User: The target is PRTRC system protein C from Acidithiobacillus, possibly just one domain of it: MQEAMQMKFMYNGVELPAPEGATPAQVKDDLAAAFYPELNTAEIRGPRIEGNTMVYEFVRAAGTKGKGGH

The starting design is a 93-residue minibinder: SEEEEEELKKELRKVERYVVKAGKLAARGENPYEQVEKALREARRILRKYRDNERARRALKRIIRILKEILAGEGPAEKLKEAFEELLELADQ

Backbone model:
Amino acid sequence: MQEAMQMKFMYNGVELPAPEGATPAQVKDDLAAAFYPELNTAEIRGPRIEGNTMVYEFVRAAGTKGKGGH
Amino acid sequence: SEEEEEELKKELRKVERYVVKAGKLAARGENPYEQVEKALREARRILRKYRDNERARRALKRIIRILKEILAGEGPAEKLKEAFEELLELADQ
């Protein structure tokens, strides 16, 4: 009765690819290193269970005083 | 066809992995070109397989052009991100 949950990773409403067996932290770190350095400080939210899928979302930190931008 | 789109999405993940590896190398100031060559080879294979899918054909031609520009000496970091985002859009339908 051991059934593996599927994992899904979302950022800005878009599903990001992940290597098989990657953890949420590994996916965040890979994409931060490659293309999205803002993910280095992003929060990992979830999981939310949708059927047999655990959905994780990467959320940028809200702006703090002294930071520009959204 | 739904089966075709699922197969296409799985095939695109192979290209995406090479592009991410290349992106990490470029961000570190290391040589990304072996990974770019692998991404290009896979993108061309997928283009040939899905020639009758107009959306895939158009997107893959754009992706291939970007990868070729990188191999021709244009700055790899920004162009790899552009190629990655085109791949995500295609996979998202």

Where do they meet?

Advisor: The site combines a target loop, V14 to P19, with helical D30, L31, A33, A34 and F35, followed by Y36. From the binder's first helix, K9 forms a salt bridge with target E15 and K24 with D30, while E16 touches P17 and V19 touches F35. From its fourth helix, L80, K81 and F84 gather around target F35, E85 hydrogen-bonds to Y36, and L88 meets V14. The structures here are models, so every effect on binding is a prediction, not a measurement.

User: What does F84E do to the binder?

Advisor: It ranks far worse than the start. Binder F84 lies against target P17, L31, F35 and Y36, and with glutamate the complex cannot be placed reliably. A charged carboxylate is probably a poor substitute for a ring among these largely nonpolar neighbors.

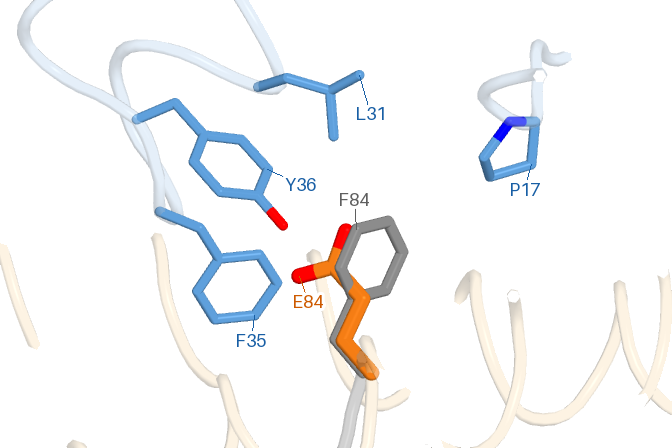
F84E overlaid on the earlier pose by target P17, L31, F35 and Y36, with the old side chain gray, the new one orange and target residues blue. Throughout, dashed lines are the polar contacts of just the one model drawn; the text counts only contacts that most of the models share.

User: What about E16M with V20I?

Advisor: This mutant ranks far better and becomes the current lead. Binder M16 keeps the glutamate's contact with target P17. Where V20 only grazes target L31, A34 and F35, the longer I20 rests against P17, D30 and L31. Binder R13 and R17 gain contacts along the target loop, although K9 loses its salt bridge and F84 leaves P17. Added nonpolar surface plausibly helps, but neither substitution can take the credit alone.

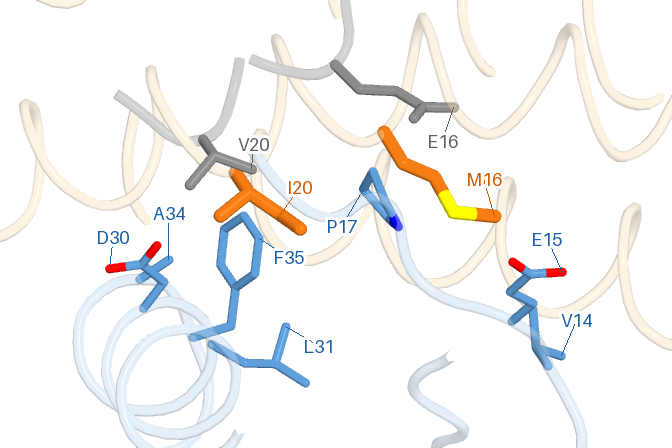
E16M and V20I near target V14, E15, P17, D30, L31, A34 and F35.

User: How does F84Y fare on that lead?

Advisor: It is predicted to be strongly deleterious. Tyrosine meets target L31, F35 and Y36 just as phenylalanine does. Binder L88 gains target L16, but R13 and R17 lose packing against the loop. The added hydroxyl may be hard to accommodate here.

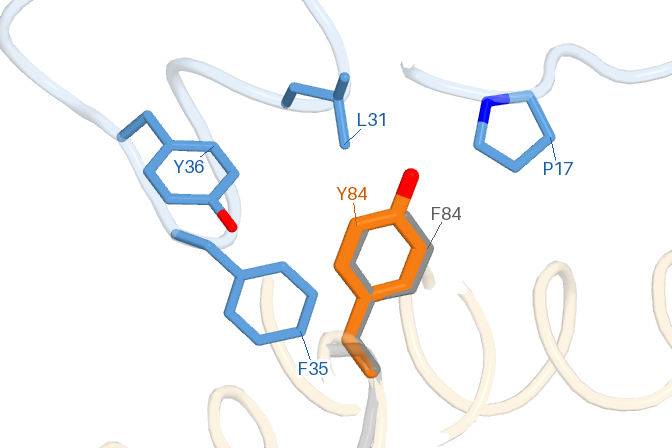
F84Y by target P17, L31, F35 and Y36, with the old binder overlaid on the new pose.

User: And F84W?

Advisor: Tryptophan also ranks far worse than the current lead. It retains the phenylalanine's contacts, reaches target L16 and hydrogen-bonds to Y36, while binder I20 loses target L31. Extra contacts need not mean a better fit: the substitutions at 84 together suggest a space suited to phenylalanine's size and nonpolar character.

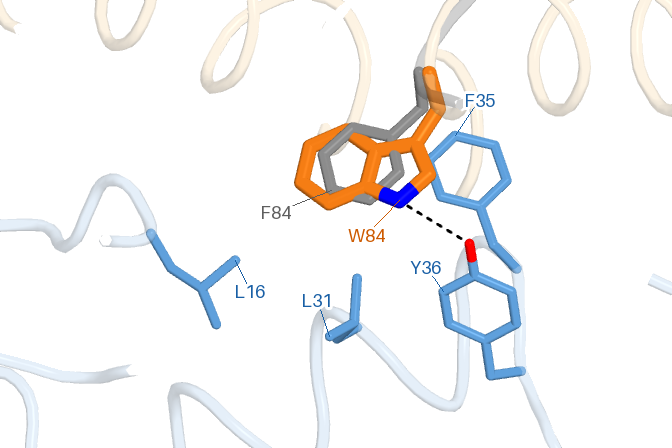
F84W among target L16, L31, F35 and Y36.

User: What happens with R13A and I20A together?

Advisor: The pair is computed to be highly unfavorable, leaving no dependable binding arrangement. In the lead, binder R13 lies along target E15, L16 and P17 and forms a salt bridge with E15, while I20 covers P17, D30 and L31. Alanines probably reach too little of this surface, though the two effects cannot be separated.

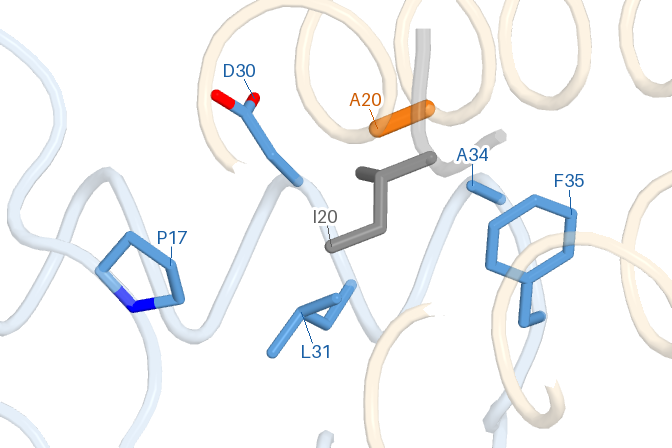
I20A beside target P17, D30, L31, A34 and F35.

User: How about I20S with L88F?

Advisor: This mutant ranks far worse. Small, polar S20 gives up the isoleucine's contacts and only brushes target A34 and F35. F88 trades the leucine's partners, target Y11 and V14, for E15, L16 and P17. The binder shifts, R13 loses its salt bridge, and binder D92 approaches the likewise negative target E15. Either substitution could drive the rearrangement.

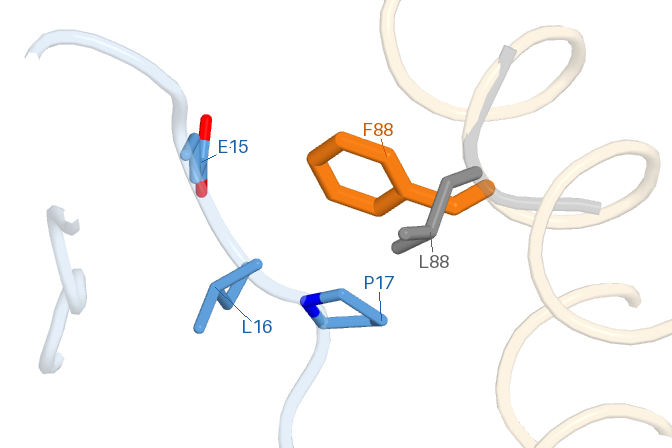
L88F by target E15, L16 and P17, with the old binder overlaid on the new pose.

User: What of L88I with A91L?

Advisor: Together they rank worse than the current lead. Binder I88 keeps target V14 but loses Y11, while L91 settles against V14, which alanine hardly reaches. Binder R13 also loses target L16. The added contact at 91 may not compensate for these losses, but neither substitution is isolated.

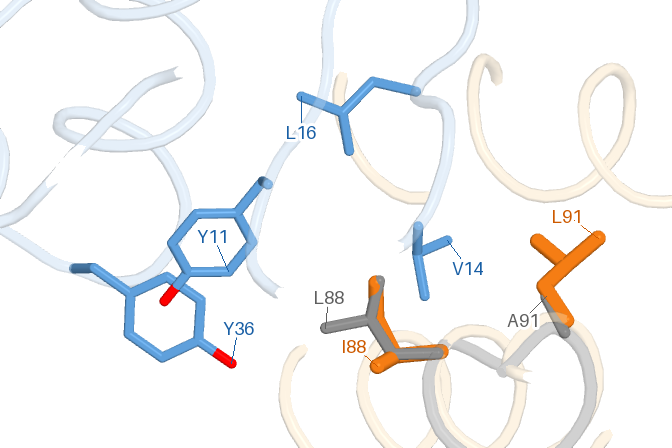
L88I and A91L near target Y11, V14, L16 and Y36.

User: What does L80K do?

Advisor: It is predicted to destabilize the complex severely. Binder L80 rests against target F35, and the lysine mutant has no reliable placement. Introducing a charge probably disrupts the nonpolar cover around that ring.

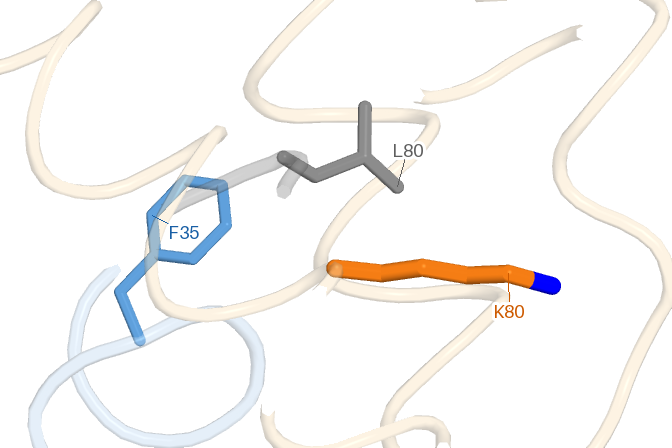
L80K overlaid on the earlier pose beside target F35.

User: And L88R?

Advisor: Arginine at 88 ranks far worse. It touches target P17 instead of the leucine's Y11 and V14. Meanwhile binder R13 loses packing against target E15 and L16, and binder I20 leaves P17. The long, charged side chain seems to unsettle its neighbors along the loop.

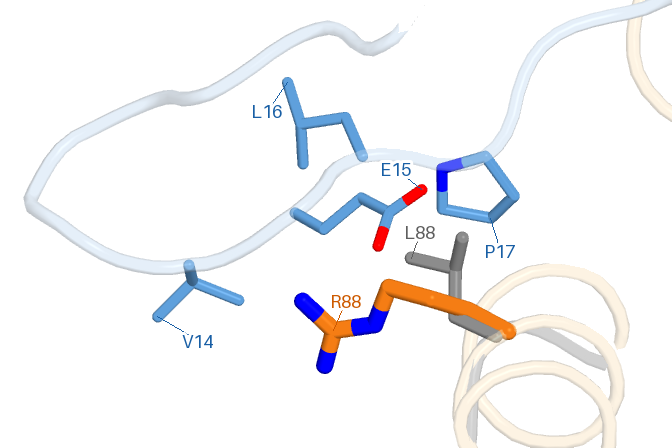
L88R by target V14, E15, L16 and P17, with the old binder overlaid on the new pose.

User: How does K24I turn out?

Advisor: The substitution is computed to be very unfavorable. Isoleucine still touches target D30, A33 and A34, but cannot form the lysine's salt bridge with D30, and binder I20 loses D30 too. This suggests that packing alone is insufficient at 24.

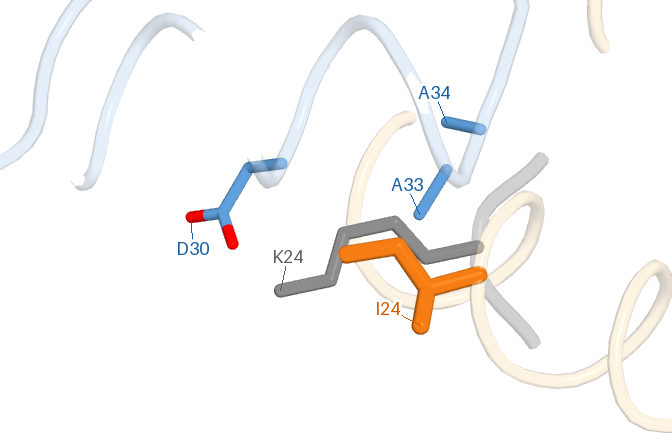
K24I beside target D30, A33 and A34.

User: What about R13K with E85D?

Advisor: The mutant ranks far worse, though both substitutions preserve charge. Binder K13 keeps the arginine's loop contacts and salt bridge to target E15, and D85 keeps the hydrogen bond to target Y36. Binder I20 loses target D30, but the contacts do not really explain so large a drop.

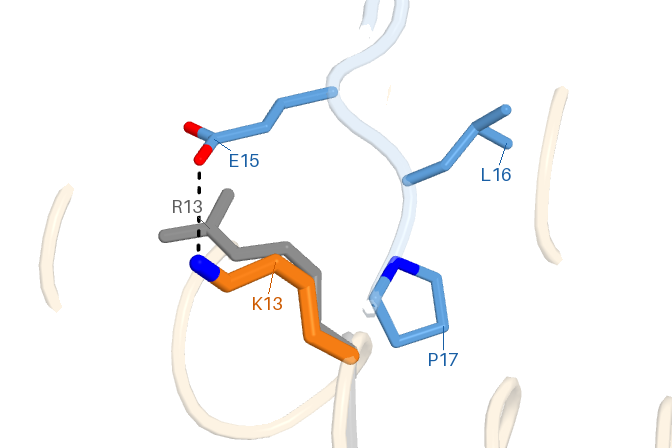
R13K alongside target E15, L16 and P17.

User: And K81A with E85V?

Advisor: That combination is predicted to be strongly deleterious. Binder K81 spans target F35 and Y36, whereas alanine reaches only F35. Valine cannot make the hydrogen bond from binder E85 to target Y36 and scarcely meets the ring. Both substitutions withdraw contact from this tyrosine, a plausible shared cause.

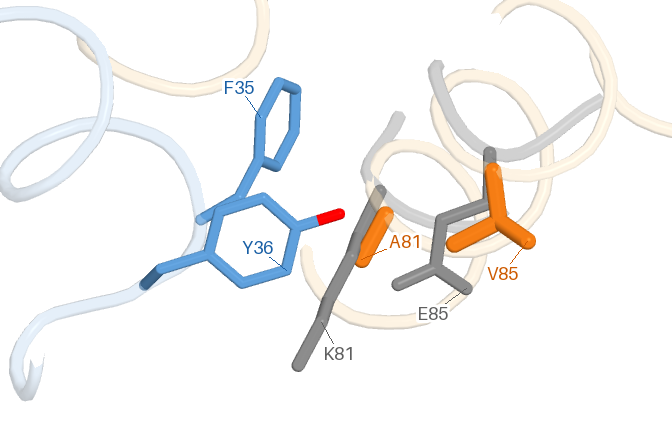
K81A and E85V next to target F35 and Y36.

User: What does K24R do?

Advisor: It is predicted to be neutral, so the current lead keeps lysine. Arginine preserves the contacts with target D30, A33 and A34, including the salt bridge. Either long, positive side chain appears to serve.

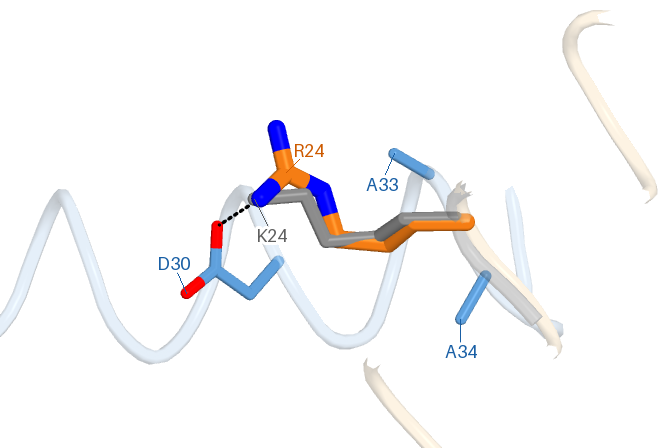
K24R beside target D30, A33 and A34.

User: And K81R?

Advisor: It ranks about level with the lead and is not carried forward. Like lysine, binder R81 lies against target F35 and Y36. It adds a hydrogen bond to the F35 backbone without a clear predicted benefit, so shared length may matter more.

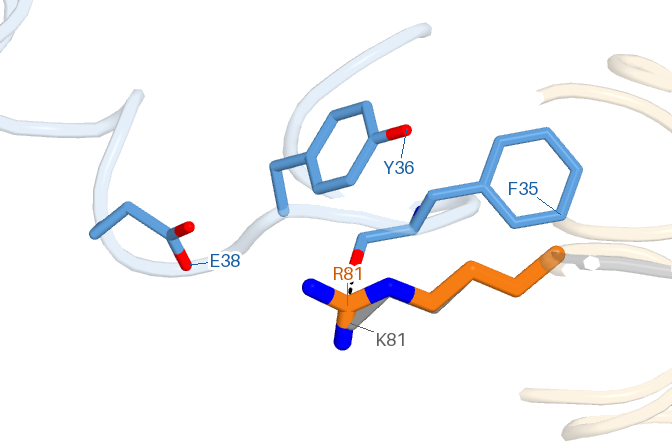
K81R near target F35, Y36 and E38.

User: What happens with R17L?

Advisor: This mutant ranks better and becomes the current lead. Binder R17 touches target P17 and P19, and leucine adds A18 between them, plausibly a good match for this nonpolar stretch. Binder K9 regains its salt bridge to target E15, F84 regains P17, and L88 reaches L16. In exchange, binder R13 loses target E15 and L16, salt bridge included.

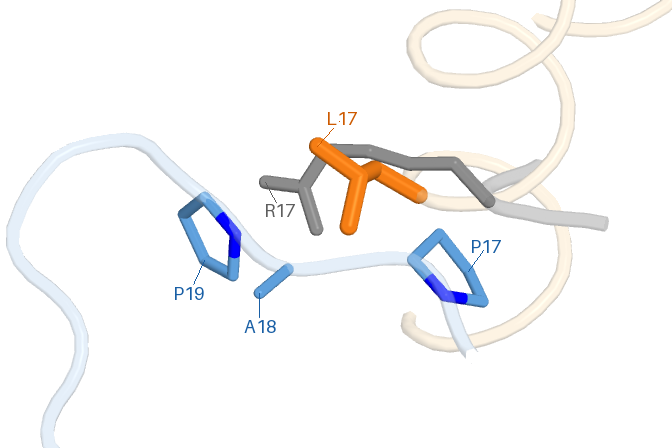
R17L against target P17, A18 and P19.

User: How does K24Y fare on this lead?

Advisor: It is predicted to destabilize the complex greatly. Of the lysine's partners, target D30, A33 and A34, tyrosine keeps only A33, and the salt bridge disappears. Alongside the isoleucine and arginine results, this points to a need for positive charge at 24.

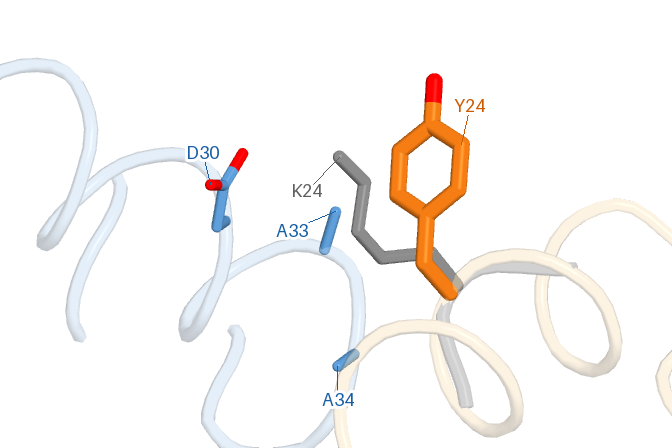
K24Y near target D30, A33 and A34.

User: Which design is best overall?

Advisor: The one carrying E16M, R17L and V20I, which ranks far better than the start and has a confidently predicted interface: SEEEEEELKKELRKVMLYVIKAGKLAARGENPYEQVEKALREARRILRKYRDNERARRALKRIIRILKEILAGEGPAEKLKEAFEELLELADQ

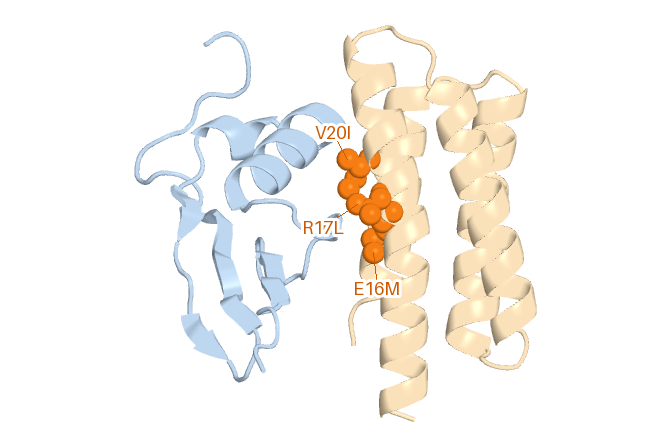
The whole final complex, with the target pale blue, the binder pale orange and side chains changed from the start as orange spheres.

User: What does this target want from a binder?

Advisor: The predictions favor nonpolar side chains of the right size. Binder F84 sits among target P17, L31, F35 and Y36, with L80 against F35 and L88 against V14 and L16. On the first helix, they favor leucine at 17 along target P17 to P19, and M16 and I20 as a pair, meeting P17 and L31.

Around that patch, they favor lysine or arginine at binder 24 to pair with target D30, and either at 81 to lie across F35 and Y36. Keeping binder E85 for target Y36 and R13 by the loop is prudent, although their substitutions occur only in pairs.

The predictions argue against charge at binder 80, 84 or 88, a larger ring at 84, and uncharged side chains at 24. Small residues at 20 also look risky, though that evidence comes from paired substitutions.